Scientist: The target is the THAP4-like heme-binding beta-barrel domain-containing protein from Echinacea: MSAPLHEAVKQLSWLLGTWESETAKGFFPTIKPFEYKETLEFTHVGQPLLNFSFSSFTPDNVPKHRDSGFLRVNIGTNHVAFVSAQNVGIVEIEEGDVNGTELQLESNGILHSSFASLPHTTKIARAFKLIDESTLEQTVSMATTTTPELKPHLSVRYKKV

The starting minibinder is: SDEERQDLIAAILFLLGFMFAGSEVAEQITEESLEAMTPEERRELAEILQAGDDEAFRRFWEAWKRRQQ

Predicted starting complex, target first:
């Protein structure tokens, strides 16, 4: 890809590239924290959006969760939409603002396939923060119909590769 | 407690998606089946799912279904 980076996504340029987890943990109140591995990839083709691909693995490298989509910018603003499709049969849109090297997003729509038996996730919130030029953090918080309070469940620190 | 049960069921449902997307076994499990499990069965299942162990998961589910007959 040799297209120049679109002006609208220059404010997201700190995400570009491939990131591999240094630590990736999931946690819920009634179980022990669990560990996994995750790779993030952000690319572009000169449009006012980034393409993303998130790939999770067990610590022994068995492929598990997948999430792919687009991180779109409302041109002329710092407002961002995270448009994703997950291999669990969920599609969802999150929106929020980028400020410096921090991006905070909250869901405004979640749909799942009719044959998925997953819980009805009612809200997702996500934050990306660049810690230094080669270190990225992501946190993911979720609410469901049976546990309606939004609580953090995933925390990942990545290194740029 | 009822709150602890609901929290554990929510964790199990998340792990079924996160660790076992597309699994034929995971597609058979419902909130109703999770409510029918004992607290010990739910805890055992959660540990298996956290590990992402496909074979242990299949064995757990087959054994549990057999006990329901």
């Amino acid at each position: 890809m040799s297209a120049p980076l679109h002006e609208a996504v220059k404010q997201l340029s700190w995400l570009l590239g491939t990131w591999e987890s240094e630590t990736a943990k999931g946690f819920f109140p009634t179980i022990k924290p669990f560990e996994y591995k995750e790779t993030l990839e952000f690319t572009h083709v000169g449009q006012p959006l980034l393409n993303f691909s998130f790939s999770s693995f067990t610590p022994d490298n068995v492929p598990k969760h997948r999430d792919s989509g687009f991180l779109r910018v409302n041109i002329g603003t710092n407002h961002v939409a995270f448009v994703s499709a997950q291999n669990v049969g969920i599609v969802e849109i999150e929106e929020g603002d980028v400020n410096g090297t921090e991006l905070q997003l909250e869901s405004n729509g979640i749909l799942h396939s009719s044959f998925a038996s997953l819980p009805h996730t009612t809200k997702i919130a996500r934050a990306f923060k660049l810690i230094d030029e080669s270190t990225l953090e992501q946190t993911v918080s979720m609410a469901t119909t049976t546990t309606p309070e939004l609580k953090p469940h995933l925390s990942v620190r990545y290194k740029k590769v | 407690s009822d709150e602890e049960r609901q929290d554990l069921i929510a964790a199990i449902l998340f792990l079924l998606g996160f660790m076992f997307a597309g699994s034929e076994v995971a597609e058979q499990i419902t909130e109703e089946s999770l409510e029918a499990m004992t607290p010990e069965e739910r805890r055992e299942l959660a540990e298996i799912l956290q590990a992402g162990d496909d074979e242990a998961f299949r064995r757990f589910w087959e054994a549990w279904k057999r006990r329901q007959q």

Colleague: Every structure and change in binding here is a computational prediction, unconfirmed by measurement.

Scientist: Take E31->V, in the binder's helix 3. Good idea or bad idea for binding?

Colleague: Neither, really; predicted binding holds steady. Neither glutamate nor valine makes a lasting target contact there, though binder E4 gains one with target T30. The starting design remains our template, the best so far, on which each step builds.

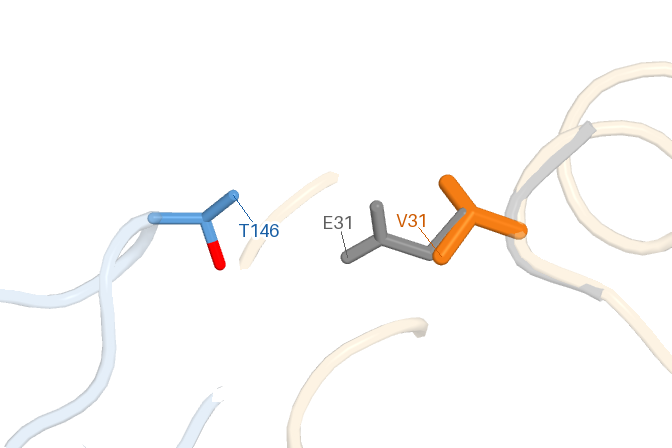
E31->V beside target T146, with the old side chain gray, the new one orange and the target blue. These views use one predicted model apiece and draw its polar contacts as dashes; the text counts only contacts that most of the models share.

Scientist: Does G17->P, in helix 1, enhance binding?

Colleague: No, predicted binding falls sharply. Glycine grazes target V88 and L118, while proline settles against V88. Binder F18 loses its backbone hydrogen bond to target H65, and binder M19 and A21 leave target F34 and N87, respectively. Proline lacks a backbone NH and probably distorts this stretch of helix.

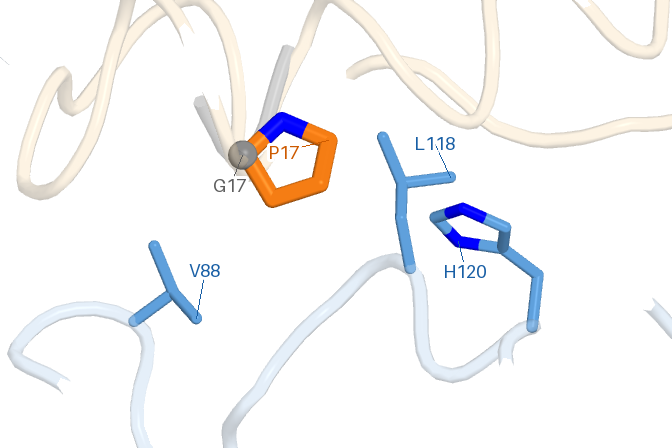
G17->P with target V88, L118 and H120.

Scientist: Does F20->M, also in helix 1, raise, lower or preserve binding?

Colleague: It raises predicted binding, and this becomes the template. Both side chains only brush target K64, but their neighbours rearrange. Binder F14 gains target F34, binder F18 gains target L154 while losing its backbone bond to H65, and binder A21 trades target N87 and V88 for K64. Flexible methionine may let the helix seat better than a rigid ring does.

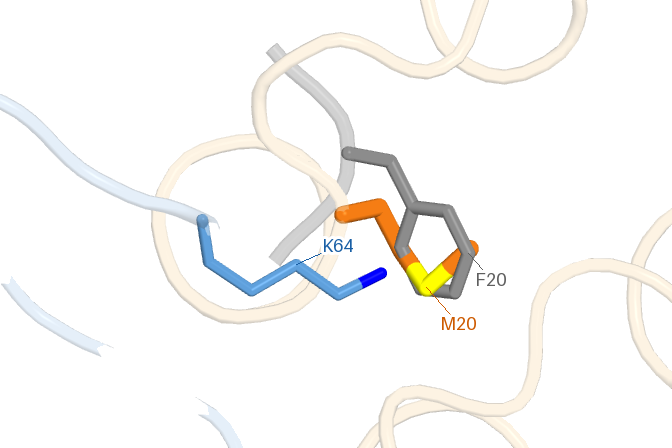
F20->M beside target K64.

Scientist: True or false: L15->Y, in helix 1, weakens binding.

Colleague: True, it is predicted to be much weaker. Tyrosine rests on target F34 as leucine does, but binder M19 and G52 lose their backbone hydrogen bonds to target K64, and binder R43 loses its bond to target T30. The larger ring may push the surrounding interface out of place.

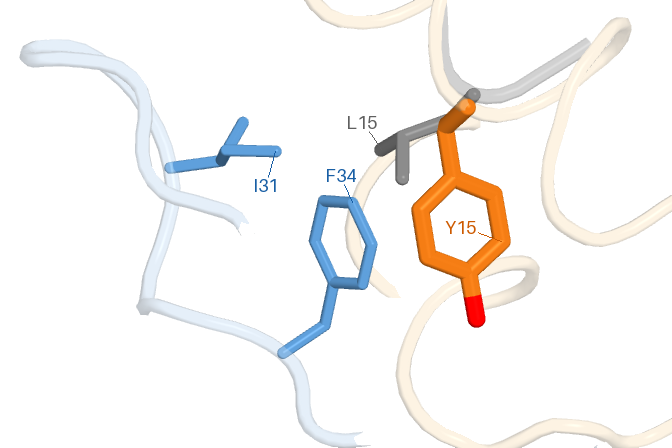
L15->Y with target I31 and F34.

Scientist: Would leaving out D7->E/A10->N/F57->L mean missing a better binder?

Colleague: Yes, it is predicted to bind better, and all three mutations enter the template. In helix 1, A10 only skims target F28, T146 and T147, whereas asparagine hydrogen-bonds to both threonines. Binder E7 keeps aspartate's contact with target P29 but not T30, and position 57, in helix 5, has no stable contact either way. Binder E27 also gains a backbone bond to target S117. An amide suits those polar threonines, but this step cannot assign the credit to any one mutation.

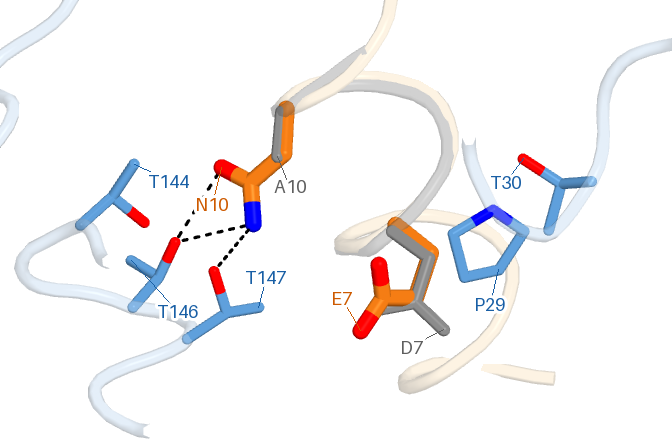
D7->E/A10->N with target P29, T30, T144, T146 and T147.

Scientist: Does the E4->Q variant hold on to the target more tightly?

Colleague: Seemingly not; its modelled grip loosens greatly, and no reliable bound arrangement emerges. E4, early in helix 1, hardly reaches target T30, so the contacts don't explain the loss.

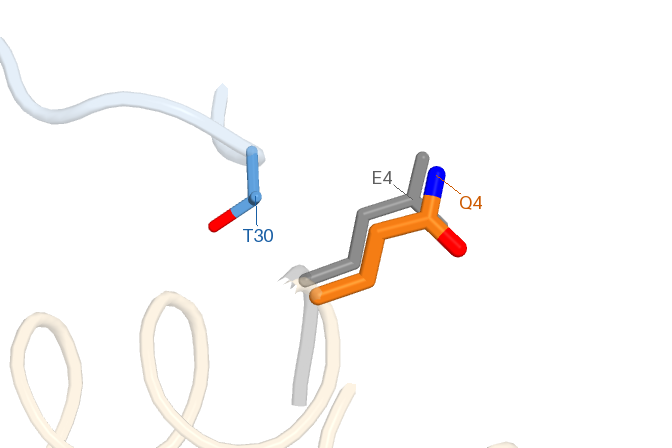
E4->Q near target T30, with the variant laid onto the template's pose.

Scientist: Is A51->L, in helix 4, a good or bad idea for binding?

Colleague: A bad one; predicted binding drops steeply. Alanine and leucine both just graze target T58. The extra bulk might disturb the binder's own packing, but the contacts show no cause.

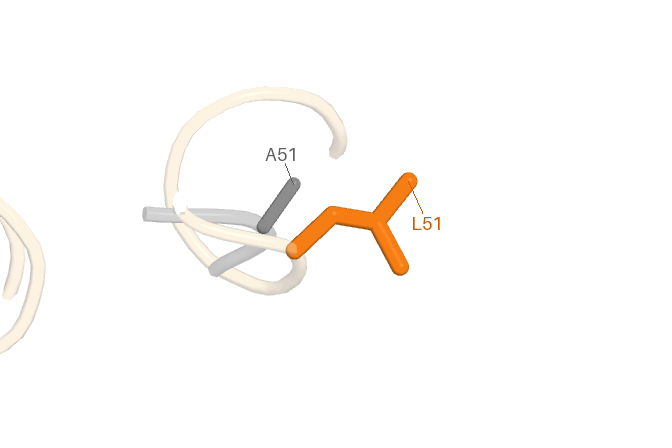
A51->L, with no target residue close enough to be drawn.

Scientist: Does L15->T/F18->W/Q50->Y enhance binding?

Colleague: No, it greatly reduces predicted binding, leaving the binder's placement uncertain. In the template, helix 1 sets L15 on target F34 and F18 among target Y36, S56, H65 and L154. Binder Q50, in helix 4, lies against target I31 and F34 and hydrogen-bonds to the K32 backbone. Shrinking the leucine while enlarging the others may spoil that fit, though their effects can't be separated.

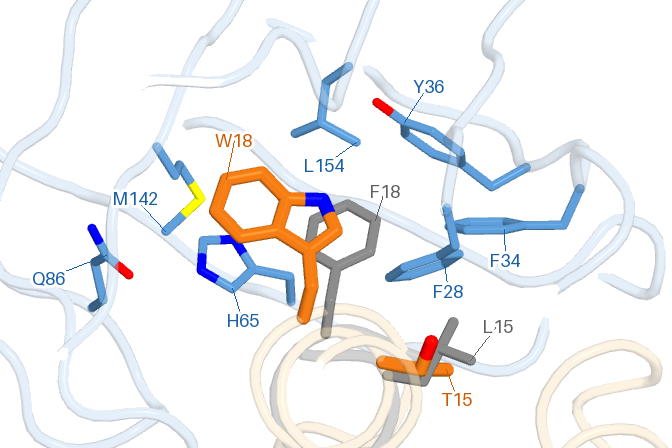
L15->T/F18->W with target residues including F34, Y36, H65 and L154.

Scientist: Does L15->F raise, lower or preserve binding?

Colleague: It lowers predicted binding severely. Leucine's packing against target F34 gives way to a complex too uncertain to describe. Phenylalanine lacks tyrosine's hydroxyl yet also fares badly, suggesting that this site needs leucine's size and shape.

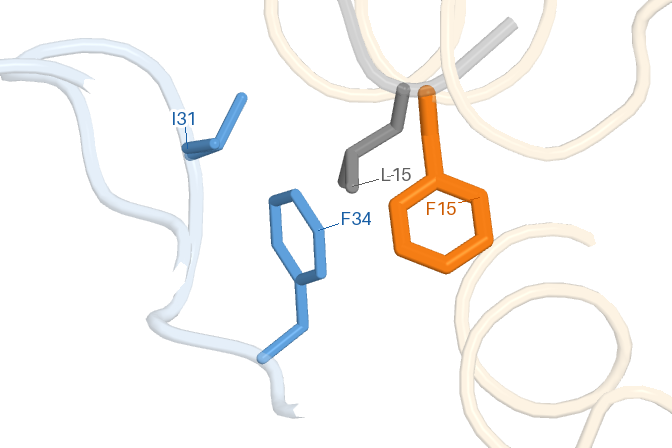
L15->F with target I31 and F34.

Scientist: True or false: I29->D, in a binder loop, weakens binding.

Colleague: True, computed binding is far weaker, with no dependable pose. Isoleucine only brushes target S117 and L118, which explains little. Replacing a hydrophobic side chain with a charge may unsettle the binder's fold.

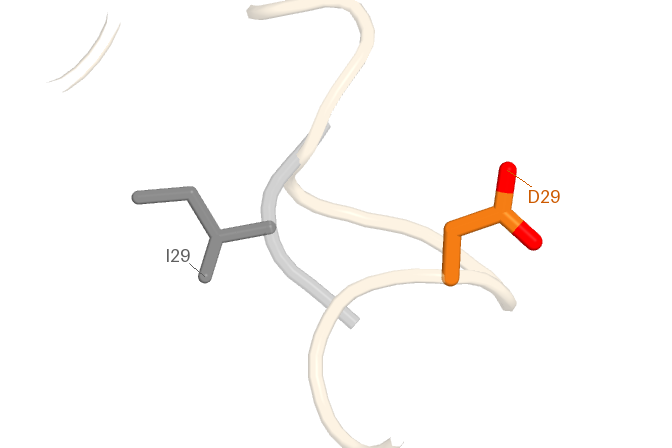
I29->D laid onto the template's pose, with no target residue near enough to be drawn.

Scientist: If I skip L13->K/E27->S/D54->E, do I miss a better binder?

Colleague: No, it is expected to bind about the same, so the template stays. Position 13, in helix 1, moves from target P119 to L118 and H120. In helix 2, S27 merely skims target S117, where E27 makes a backbone bond. In helix 5, E54 loses aspartate's salt bridge to target K64. Those polar links may be dispensable, or the mutations may offset one another.

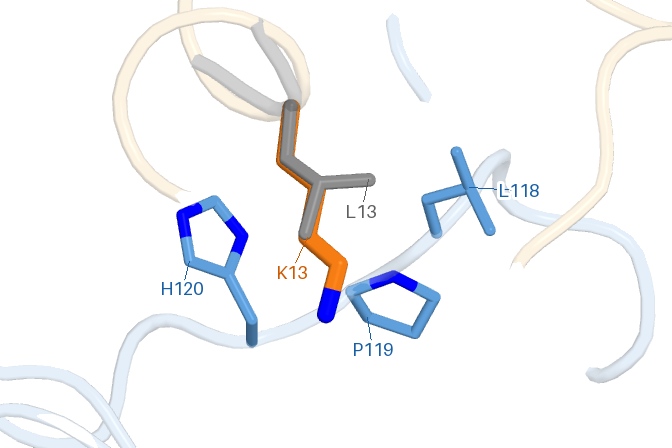
L13->K with target L118, P119 and H120.

Scientist: Does F18->E/M19->N/A51->L hold the target more tightly?

Colleague: Seemingly not; its predicted grip is far looser, without a convincing pose. Glutamate puts a charge where binder F18 meets target Y36 and L154, and asparagine replaces the methionine lying on target F34. Losing that hydrophobic packing is plausibly costly, but A51->L is already very damaging alone.

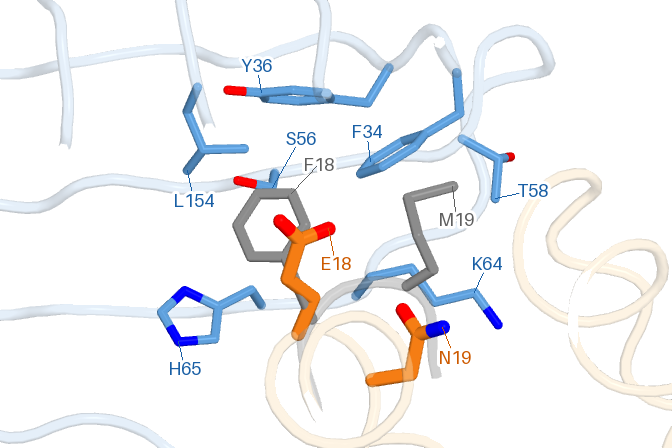
F18->E/M19->N laid onto the template's pose, with target residues including F34, Y36, K64 and H65.

Scientist: And R43->Q, in helix 4: good idea or bad?

Colleague: Neither; computed binding holds steady, and the template keeps arginine. The shorter glutamine loses the hydrogen bond to the backbone of target T30. Binder A11 and E27 lose their links to target I31 and S117, while binder E31 gains target H120. The arginine's bond appears not to be essential.

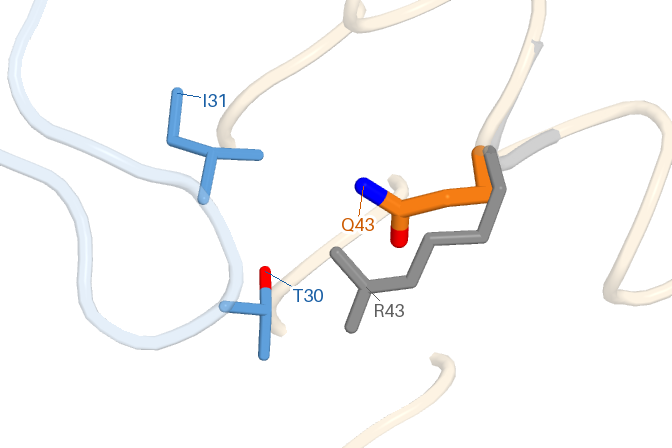
R43->Q with target T30 and I31.

Scientist: Does L13->F enhance binding?

Colleague: No, predicted binding is essentially unaltered, so leucine stays. Like lysine, phenylalanine exchanges target P119 for L118 and H120, and binder N10 adds a hydrogen bond to target T144. This part of the target seems to accept quite different side chains.

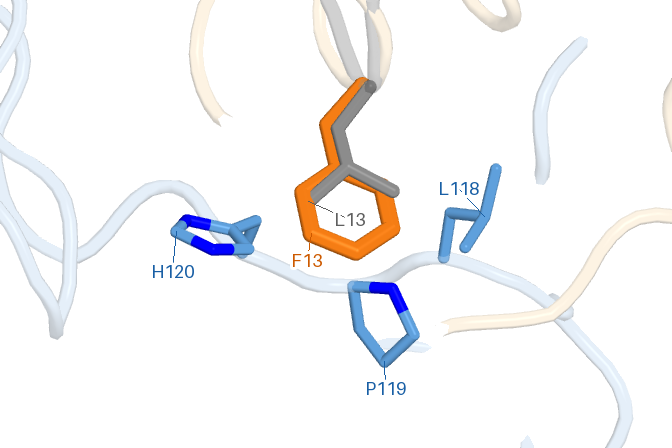
L13->F with target L118, P119 and H120.

Scientist: Does F18->Y/M20->L/A51->L raise, lower or preserve binding?

Colleague: It lowers predicted binding greatly, and no trustworthy pose remains. Tyrosine adds a hydroxyl to the ring that sits among target Y36, S56, H65 and L154, while branched leucine replaces methionine near target K64. With A51->L present again, neither can be judged individually.

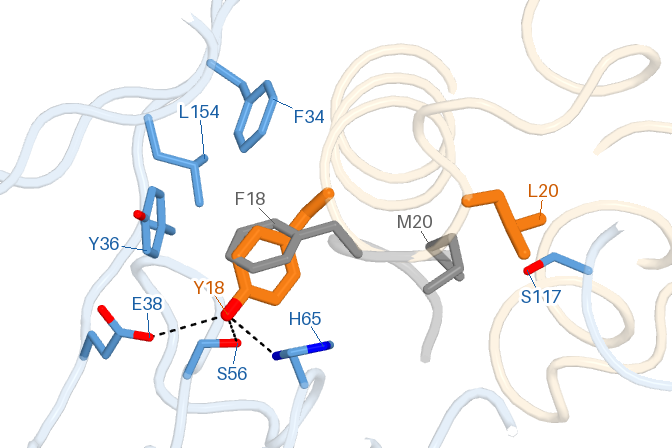
F18->Y/M20->L with target residues including Y36, S56, H65 and L154.

Scientist: True or false: E4->G weakens binding.

Colleague: True, it is modelled as far weaker, with no settled placement. The faint contact with target T30 again offers little explanation. Glycine and glutamine both remove a negative charge, which may stabilize the start of helix 1 or contribute longer-range attraction.

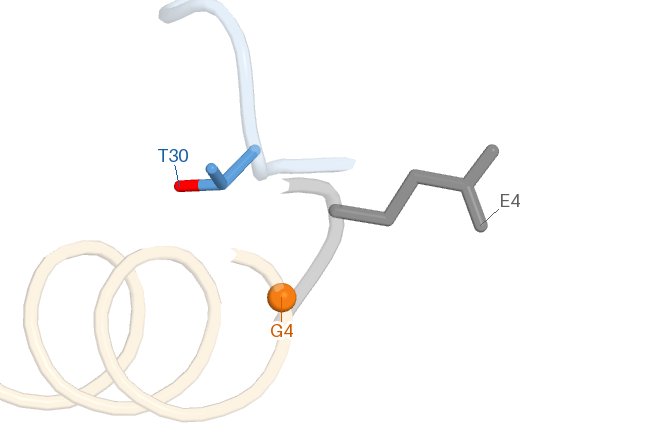
E4->G beside target T30.

Scientist: Would passing over M20->W mean missing a better binder?

Colleague: No, predicted binding declines. Tryptophan, like methionine, only grazes target K64. Binder E7, N10 and L13 gain contacts with target T147, P119 and S117, respectively, but binder A21, E27 and Q50 lose theirs with target H65, S117 and F34. Methionine outperforms both aromatic residues here, perhaps because a slender chain lets its neighbours settle.

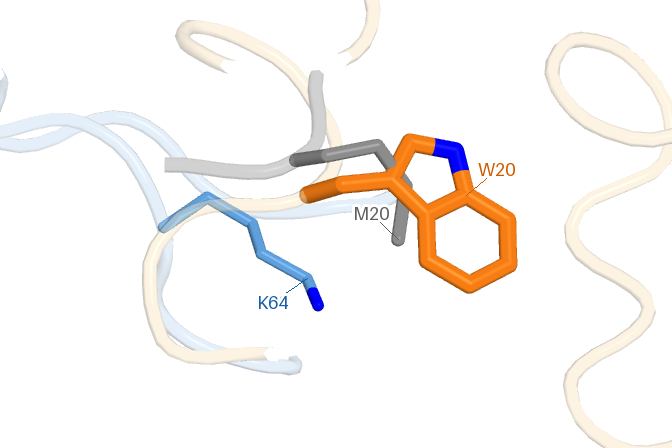
M20->W beside target K64.

Scientist: On the current template, does L15->Y hold the target more tightly?

Colleague: Seemingly not; its modelled grip loosens drastically. This time the binder shifts, and tyrosine has no lasting contact to replace leucine's with target F34. Binder A11, A21 and E27 also lose their links to target I31, H65 and S117. The intervening mutations apparently make no room for a ring.

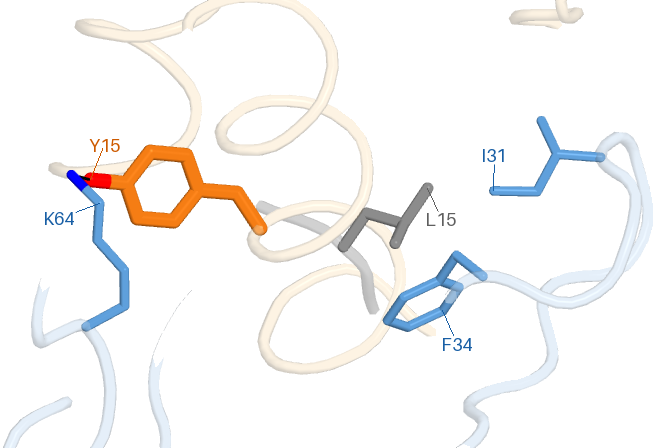
L15->Y with target I31, F34 and K64.

Scientist: L13->N/F14->A/E27->R: good idea or bad idea for binding?

Colleague: Bad idea; predicted binding plunges, and the bound arrangement is unclear. In the template, L13 touches target P119, E27 bonds to target S117, and F14, in helix 1, nestles among target F28, F34, M142 and L154. Alanine probably leaves that hydrophobic patch unfilled, although this step doesn't isolate it.

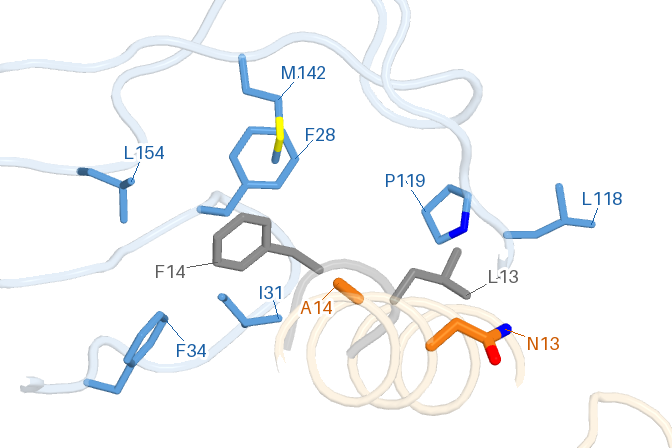
L13->N/F14->A with target residues including F28, F34, P119, M142 and L154.

Scientist: Which design comes out best overall?

Colleague: The template carrying D7->E/A10->N/F20->M/F57->L. It is predicted to bind far better than the start, with a confidently modelled interface: SDEERQELINAILFLLGFMMAGSEVAEQITEESLEAMTPEERRELAEILQAGDDEALRRFWEAWKRRQQ

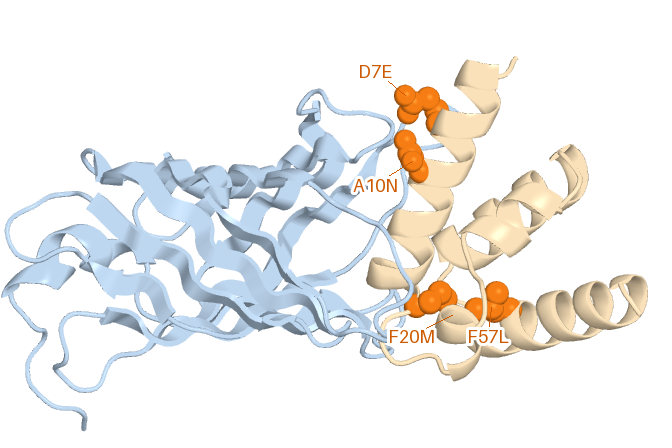
The final complex, with the target pale blue, the binder pale orange and side chains that differ from the start as orange spheres.

Scientist: So what does this target want from a binder?

Colleague: The predictions favor a hydrophobic face on helix 1: phenylalanine at 14 against target F28, F34, M142 and L154, leucine at 15 and methionine at 19 against target F34, and phenylalanine at 18 among target Y36, S56, H65 and L154. Flexible methionine is preferred at 20. Polar contacts border that face, with binder Q50 bonding to the backbone of target K32, and the binder's backbone at 19 and 52 bonding to target K64. Binder N10 offers an amide to target T146 and T147, though its benefit is seen only alongside E7 and L57.

Binder positions 13, 31 and 43 tolerate some change. The predictions favor keeping E4, I29 and the small A51 despite their faint contacts, and avoiding proline at 17 and aromatic rings at 15 or 20.